# Predicted effects of substitutions in a 73-residue minibinder against an archaeal DUF3795 domain-containing protein

The target was a DUF3795 domain-containing protein from Archaea.

Target sequence: MKAPSVRMAACGLDCQTCSLRTFPFDSEAAEEALSWYRKQGWLEEGEGVEEAVVKGLYCKGCHGPRNEHWSPDCWILACCVDARNLDTCTECREFPCKRLLDWSEGNEAYSQALRNLHSISKDFAGREY

Starting binder sequence: SPEEASRRLVMRLRRAVERQQREGELTLFKLMKMRRMLQRAPDRDDPMRQELLRRIERLMAIKRERGEHGHPN

The two are predicted to dock like this:
């Protein structure tokens, strides 16, 4: 059974292919996620998908239940989704705000997330909604 | 037993925090998840659980003060 389809994260990360979300549904994602969880010291040998889920080692995405998000107190969720009722930061009048820019400089994955958002923003502006 | 499983989890997470801190791999993203794992642990009265929760929350506060964010690497 395939993982349910999801929207892009509020911050631009690609939740559709993220193994932290898809691992209960896809064996390759499970190998990746469980290996990483074991590397972090979070799973014992012999523990698998079921044990990881019981321990809360999963994510349902920014638009799923908040108590099933990896980081429920994420500031981007609080601002973009909760306070402003937006799908992503590209819908905010302040996009890209200084706080988001500072966040994106933290590593390459976050920088790529911002580039994903810019790509969507250019597409939207160029098509006149 | 639930209590034994809870203590095993607490001990694993304590070792994980100490190792990741020593090796410079500890991030807010991981700390947030480990806090959630501890909050879900069955033995809520375990003093080792409470001590580790307090330590994790202190580390999270330090990283937030320094501008780190709790998103995936």
């Amino acid at each position: 059974m395939k993982a349910p389809s999801v929207r892009m994260a509020a911050c631009g990360l690609d939740c559709q292919t993220c193994s932290l979300r898809t691992f209960p549904f896809d064996s390759e994602a499970a190998e990746e996620a469980l290996s990483w969880y074991r590397k972090q010291g979070w799973l014992e040998e012999g523990e698998g998908v079921e044990e990881a889920v019981v321990k809360g080692l999963y994510c349902k995405g920014c638009h799923g239940p908040r108590n099933e998000h990896w980081s429920p107190d994420c500031w981007i969720l609080a601002c973009c989704v909760d306070a402003r009722n937006l799908d992503t930061c590209t819908e905010c009048r302040e996009f890209p705000c200084k706080r988001l820019l500072d966040w994106s400089e933290g590593n390459e994955a976050y920088s790529q997330a911002l580039r994903n958002l810019h790509s969507i923003s250019k597409d939207f502006a160029g098509r006149e909604y | 037993s639930p209590e034994e499983a809870s203590r095993r989890l607490v001990m694993r997470l304590r070792r994980a925090v100490e190792r990741q801190q020593r090796e410079g791999e500890l991030t807010l993203f991981k700390l947030m998840k480990m806090r959630r794992m501890l909050q879900r642990a069955p033995d809520r009265d375990d003093p080792m659980r409470q001590e580790l929760l307090r330590r994790i929350e202190r580390l999270m506060a330090i990283k937030r003060e320094r501008g780190e964010h709790g998103h995936p690497n």

All structures and binding effects reported here were computed; nothing was measured in the laboratory.

## 1. H69Q

The first round changed one residue in the binder's C-terminal loop. In the starting design, which was also the first working design, binder His69 packed against target Trp103. The substitution H69Q replaced its aromatic ring with a flexible, uncharged amide.

The change was predicted to be harmless, with no clear gain or loss, and the working design stayed as it was. Gln69 made no lasting contact with the target. Elsewhere, binder Arg12 gained packing on target Leu43 but lost a hydrogen bond to the backbone of target Gly41. Binder Arg36 picked up contacts with target Gly56, while the backbone of binder His71 lost its hydrogen bond to target Tyr110. The likely reason for the neutral result is that these small gains and losses offset one another.

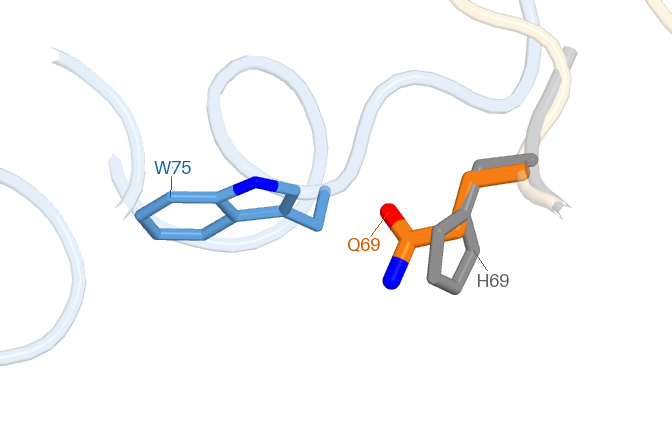
Close-up of H69Q with the old binder laid onto the new pose, showing the old side chain in gray, the new one in orange and target Trp75 in blue. Here and below, any dashes link polar atoms that lie close in one sampled model; the text goes by what most predictions agree on, which may be fewer bonds.

## 2. R36K

The second round moved to helix 2 of the binder, where the side chain of Arg36 hydrogen-bonded to the backbone of target Asn67. R36K kept the positive charge but gave up the larger guanidinium group.

By the score, the variant was neither superior nor inferior to the working design, which was kept. Lys36 still hydrogen-bonded to the backbone of Asn67. Two contacts disappeared elsewhere: binder Leu9 no longer packed on target Lys55, and binder Arg40 no longer packed on target Gly56. Lysine probably sufficed because it is also a long, positively charged hydrogen-bonding residue.

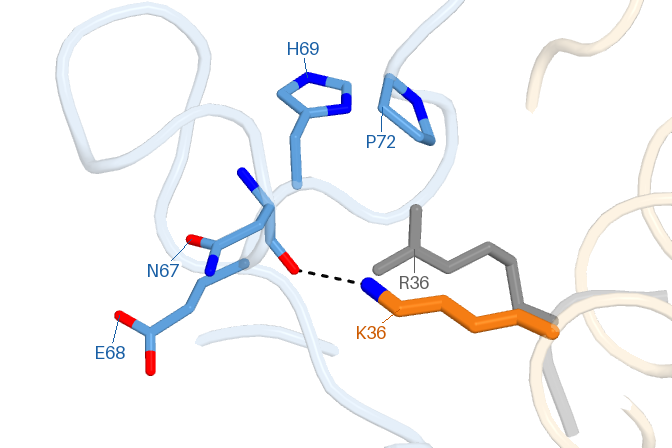
Close-up of R36K with target residues Asn67, Glu68, His69 and Pro72.

## 3. M37Q and G70N

Two substitutions were made together. Binder Met37, on helix 2, packed against target Trp42, Lys55 and Leu57; M37Q put a polar amide there. Binder Gly70, in the C-terminal loop, used its backbone to hydrogen-bond with target Ser71; G70N added a polar side chain.

Predicted affinity fell sharply, and neither substitution was carried forward. The model could not place this variant reliably against the target, so its new contacts cannot be described. A polar side chain among the largely nonpolar contacts of position 37 may have been costly, but the pairing leaves the share of each change unknown.

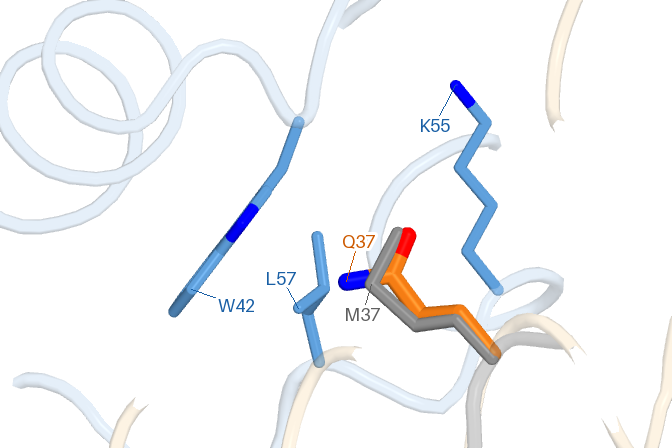
Close-up of M37Q, with the variant laid onto the earlier design's pose, and target residues Trp42, Lys55 and Leu57.

## 4. Q20H and P72I

This round paired a change near the end of helix 1 with one in the C-terminal loop. The side chain of binder Gln20 hydrogen-bonded to the backbone of target Gln40. Binder Pro72 packed on target Leu13, and its backbone hydrogen-bonded to target Tyr110. Q20H introduced an aromatic ring that can still hydrogen-bond; P72I introduced a branched, nonpolar side chain.

Together, the two substitutions were predicted to strengthen binding, and both were carried into the new working design. His20 kept the hydrogen bond to the backbone of Gln40 and also packed on that residue. Ile72, by contrast, made only slight contact with Tyr110. Binder Arg12 gained packing on target Gly41 and Trp42. Against this, binder Lys30 lost packing on Gln40, binder His69 lost Trp103, and the backbone of binder His71 lost its hydrogen bond to Tyr110. The extra contact from His20 may have contributed, but the benefit cannot be assigned to either substitution alone.

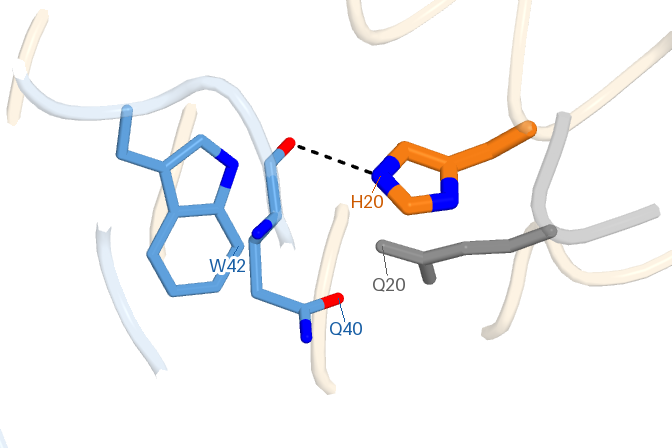
Close-up of Q20H with target residues Gln40 and Trp42.

## 5. M37F

Position 37 was now changed on its own. In the working design, binder Met37 still packed on target Trp42, Lys55 and Leu57. M37F kept the side chain nonpolar but exchanged a flexible chain for a rigid aromatic ring.

The substitution was predicted to be strongly harmful, so Met37 was retained. No dependable placement of the variant emerged, and the contacts of Phe37 therefore remain unknown. One plausible reading is that the site did not readily accommodate the bulkier, more rigid ring.

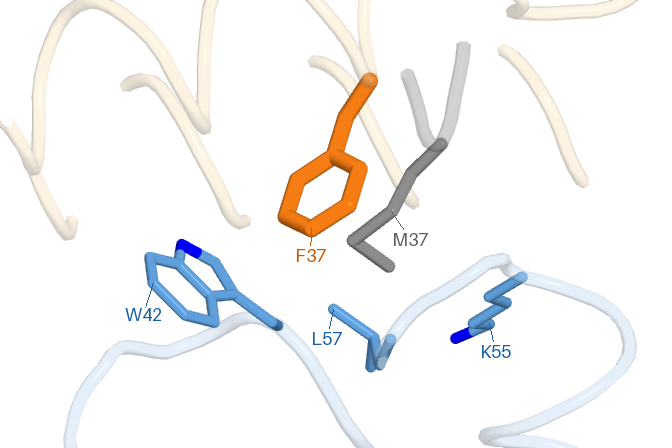
Close-up of M37F with target residues Trp42, Lys55 and Leu57.

## 6. A16L and K30T

Binder Ala16, on helix 1, made only light contact with target Gln40, Gly41 and Trp42. Nearby on helix 2, binder Lys30 hydrogen-bonded to Gln40 and packed on Trp42. A16L enlarged the first side chain, while K30T shortened the second and removed its charge.

The modelled interaction became much weaker, and the working design did not change. The prediction gave no trustworthy arrangement for the variant at the interface. Crowding from leucine and the loss of lysine's reach are both possible causes, and this round does not distinguish them.

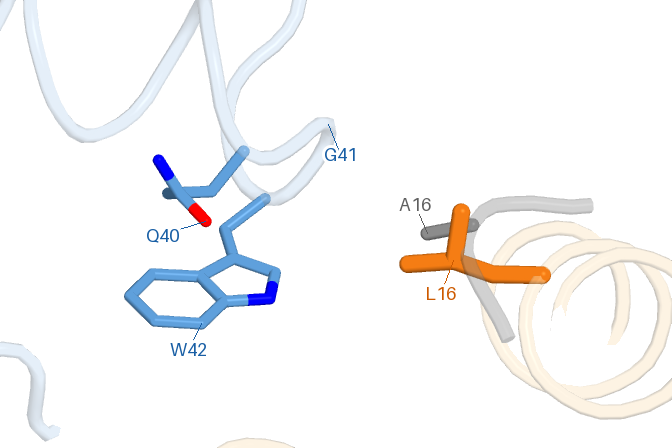
Close-up of A16L with target residues Gln40, Gly41 and Trp42.

## 7. A16W and M37Y

This round combined a very large residue at position 16 with another aromatic at position 37. Binder Ala16 lightly touched target Gln40, Gly41 and Trp42, and binder Met37 packed on target Trp42, Lys55 and Leu57. A16W added a bulky double ring; M37Y added a ring with a polar hydroxyl group.

By the score, the pair was far inferior to the working design, and neither change was kept. Once more, the variant's position on the target was too uncertain for contacts to be assigned. Added bulk at one or both sites may have interfered with the close approach of the helices, though their separate effects are unresolved.

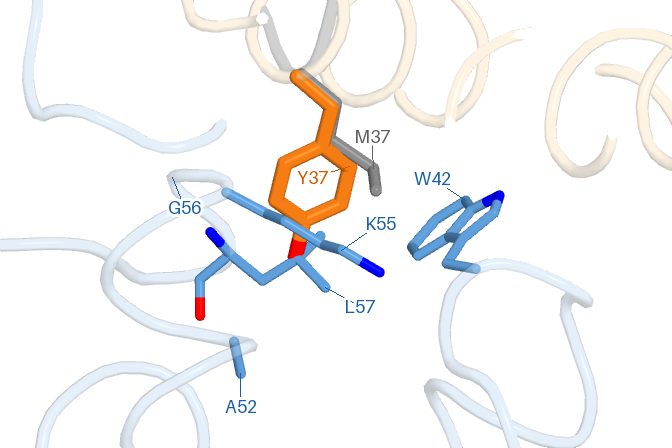
Close-up of M37Y, with the variant laid onto the earlier design's pose, and target residues Trp42, Ala52, Lys55, Gly56 and Leu57.

## 8. R8D and M37L

Binder Arg8, on helix 1, formed a salt bridge with target Glu44. R8D reversed its charge. In the same round, M37L replaced the methionine that packed on target Trp42, Lys55 and Leu57 with another nonpolar residue, branched and less flexible.

The combination was predicted to weaken binding severely, leaving the working design in place. The variant could not be positioned with confidence. Aspartate would be expected to repel Glu44, which offers a likely partial explanation, but the contribution of M37L was not isolated.

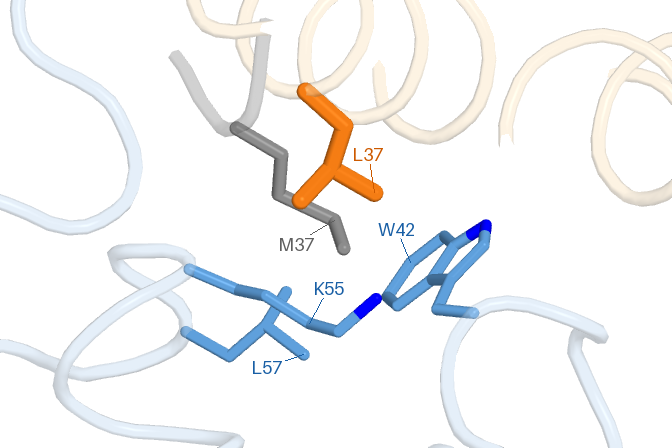
Close-up of M37L with target residues Trp42, Lys55 and Leu57.

## 9. R8Y and K30R

The same salt-bridging residue, binder Arg8, was next replaced by an uncharged aromatic through R8Y. Binder Lys30, which hydrogen-bonded to target Gln40 and packed on target Trp42, became a larger residue of the same charge through K30R.

Predicted affinity dropped by a large margin, and both original residues stayed. The model again offered no secure binding arrangement from which to read contacts. Tyrosine cannot replace arginine's salt bridge with target Glu44, which may have mattered, but an effect of the bulkier Arg30 cannot be excluded.

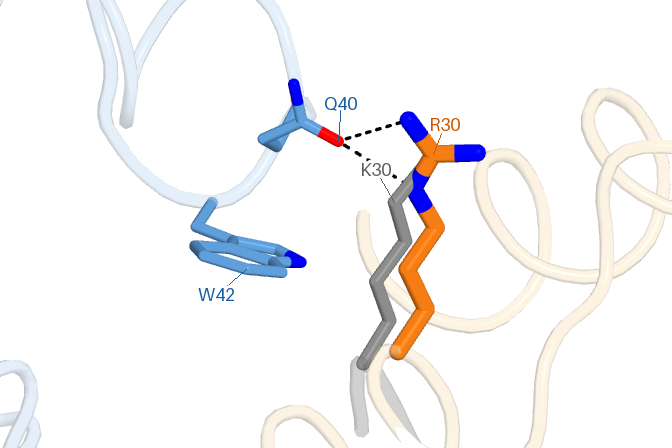
Close-up of K30R with target residues Gln40 and Trp42.

## 10. R40H

Toward the end of helix 2, the side chain of binder Arg40 hydrogen-bonded to the backbone of target Val54 and packed on target Gly56. R40H substituted a shorter, aromatic side chain.

The modelled interaction got weaker, and Arg40 was kept. His40 packed on target Lys55 and Gly56 but lacked the hydrogen bond to Val54. Binder Lys33 also lost its hydrogen bond to the backbone of Gly56 and its packing on target Leu57. The shorter histidine probably could not replace arginine's long, hydrogen-bonding side chain.

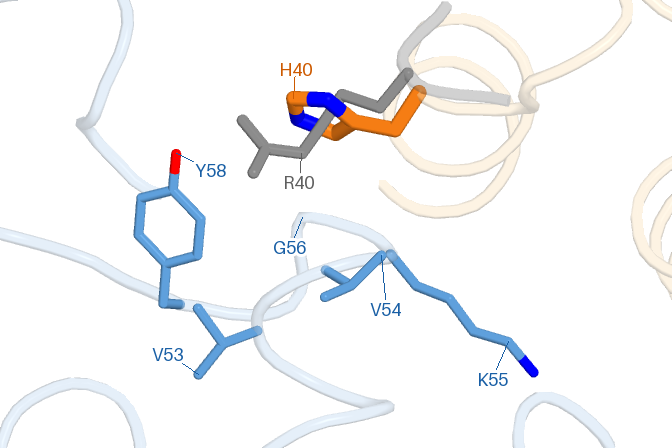
Close-up of R40H with target residues Val53, Val54, Lys55, Gly56 and Tyr58.

## 11. R36Y and M37I

Two neighboring helix 2 residues were changed together. In the working design, binder Arg36 hydrogen-bonded to target Tyr58 and packed on target Glu68, while binder Met37 packed on target Trp42, Lys55 and Leu57. R36Y exchanged positive charge for an aromatic ring; M37I kept a nonpolar side chain but branched it close to the backbone.

The pair was predicted to be harmful, and the working design was left unaltered. Tyr36 packed on target Gly56 and hydrogen-bonded to the backbone of target Asn67. Ile37 preserved all three of methionine's packing partners. However, binder Arg12 and Leu13 stopped packing on Trp42, and binder Met32 stopped packing on target Ser71. These wider losses may explain the decline, but they cannot be traced to one substitution.

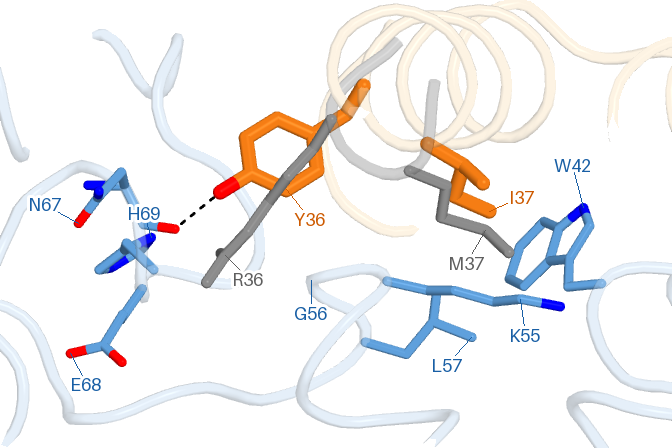
Close-up of R36Y and M37I with target residues Trp42, Lys55, Gly56, Leu57, Asn67, Glu68 and His69.

## 12. I72M

Attention returned to the C-terminal loop, where binder Ile72 made only slight contact with target Tyr110. I72M introduced a longer, more flexible nonpolar side chain.

Binding was predicted to be essentially unchanged, so Ile72 remained. Met72 packed on target Leu20, and its backbone hydrogen-bonded to Tyr110. These added contacts brought no clear predicted benefit, perhaps because this end of the binder contributes little to the interaction.

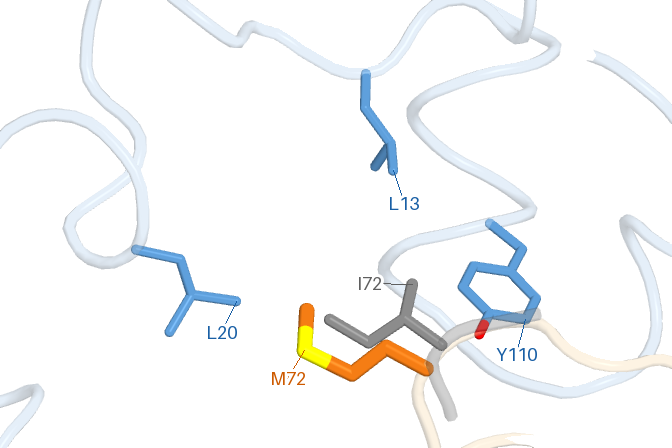
Close-up of I72M with target residues Leu13, Leu20 and Tyr110.

## 13. M34F

Binder Met34, on helix 2, packed on target Trp42. M34F offered that tryptophan an aromatic partner in place of a flexible, sulfur-containing chain.

By the score, the variant was greatly inferior, and Met34 was kept. Its placement was not reliable enough to show what Phe34 touched. A larger, stiffer side chain may have fitted poorly here, despite the general ability of aromatic rings to pack together.

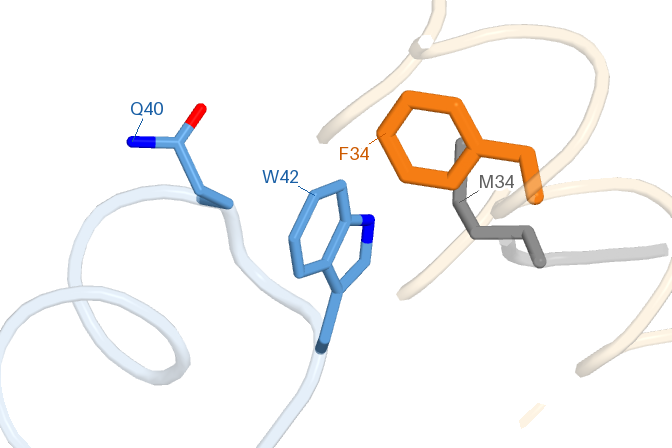
Close-up of M34F with target residues Gln40 and Trp42.

## 14. K33P

Binder Lys33 sat within helix 2. It packed on target Trp42, Leu57 and Trp70, and its side chain hydrogen-bonded to the backbone of target Gly56 and Tyr58. K33P replaced this long, charged residue with a compact, rigid one. Proline is usually unfavorable inside a helix because its backbone nitrogen has no hydrogen to donate.

The substitution was predicted to be very helpful, and it joined Q20H and P72I in the new working design. Pro33 retained packing on Trp42 and Trp70, but the contact with Leu57 and both hydrogen bonds were gone. Binder Phe29 gained packing on target Leu20, and binder Arg40 gained packing on and a hydrogen bond to Tyr58. Removing a charge beside two tryptophans may have helped, but the contacts do not fully account for so large a gain.

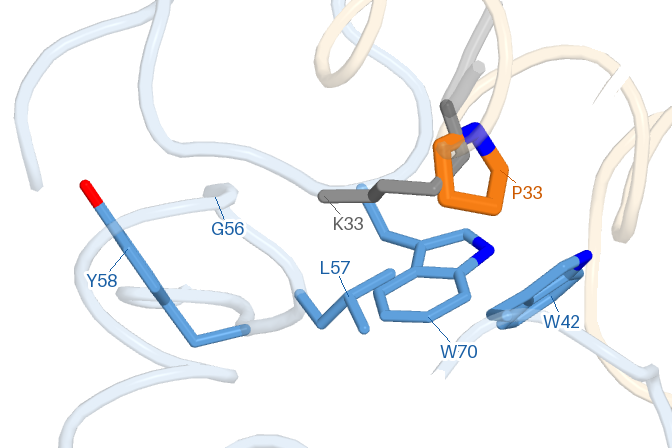
Close-up of K33P with target residues Trp42, Gly56, Leu57, Tyr58 and Trp70.

## 15. R12I and A16G

Both substitutions lay on helix 1. Binder Arg12 packed on target Gly41, Trp42, Leu43 and Glu44, and its side chain hydrogen-bonded to the backbone of Leu43. Binder Ala16 lightly touched target Gln40, Gly41 and Trp42. R12I removed charge and hydrogen-bonding ability, while A16G removed the small methyl side chain.

The pair was predicted to weaken binding greatly and was not adopted. Ile12 packed only on Glu44, and Gly16 had no stable contact with the target. Binder Arg36 also lost its hydrogen bond to the backbone of target Asn67. The loss of arginine's broad contacts is a likely contributor, although A16G may also have played a part.

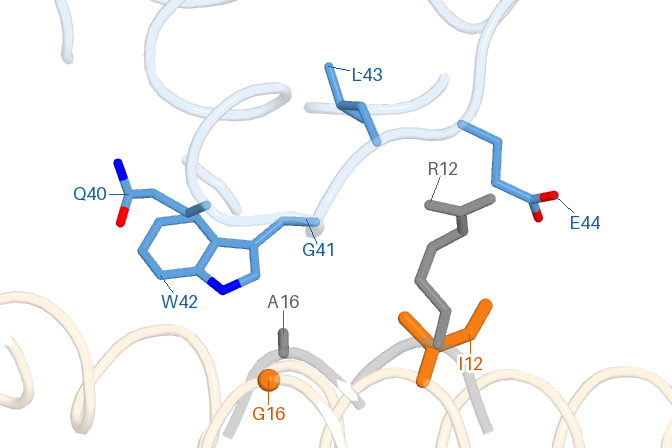
Close-up of R12I and A16G with target residues Gln40, Gly41, Trp42, Leu43 and Glu44.

## 16. A16N

This round changed binder Ala16 alone. Its small side chain still made light contact with target Gln40, Gly41 and Trp42. A16N supplied a larger, polar group capable of hydrogen bonding.

The substitution was predicted to be harmful, and Ala16 was retained. Asn16 did form hydrogen bonds to the backbone of Gln40 and Gly41. At the same time, binder Arg12 lost packing on Trp42 and Leu43, and binder Arg19 lost its hydrogen bond to the backbone of target Lys39. The new polar contacts probably did not compensate for those losses.

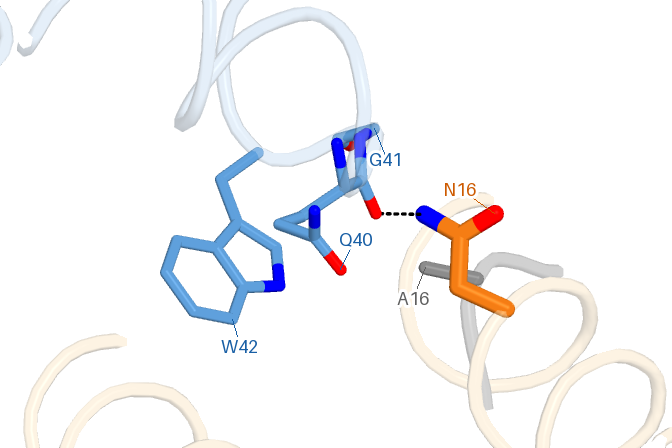
Close-up of A16N with target residues Gln40, Gly41 and Trp42.

## Final design

The best design by prediction carried Q20H, K33P and P72I, and its predicted affinity was far higher than that of the starting binder.

Final binder sequence: SPEEASRRLVMRLRRAVERHQREGELTLFKLMPMRRMLQRAPDRDDPMRQELLRRIERLMAIKRERGEHGHIN

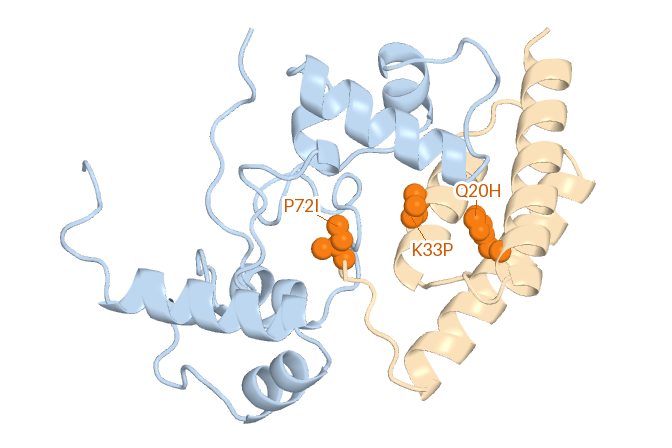
The whole final complex, with the target in pale blue, the binder in pale orange and the side chains that differ from the start as orange spheres.

## What this target wants from a binder

The predictions favor two binder helices held close to the target around Trp42. On helix 2, they favor methionine at positions 34 and 37: phenylalanine was strongly harmful when tested alone at either site. Other replacements at 37 also accompanied losses, but always alongside a second change. Isoleucine preserved the local packing there, so its own effect remains open.

On helix 1, arginine at positions 8 and 12 suits the area around target Glu44, and Arg12 also reaches the neighboring loop. Changes at both positions accompanied large losses, though never in isolation. Position 16 appears to favor alanine; asparagine was harmful alone, while the glycine, leucine and tryptophan results were confounded by partner substitutions. Lys30 is also best kept, with the same reservation.

Farther along helix 2, the predictions favor a long, hydrogen-bonding arginine at position 40. Position 36 accepted either arginine or lysine. Proline at 33 gave the clearest gain, but its unusual place within a helix calls for caution before the idea is applied elsewhere.

The C-terminal loop was more forgiving: H69Q and I72M changed little. Histidine at 20 and isoleucine at 72 were favored as a pair, without showing which mattered more. Overall, the predictions advise against bulky or rigid replacements at the tested methionines, against giving up positive charge near Glu44, and against assuming that an added hydrogen bond will repay contacts lost elsewhere.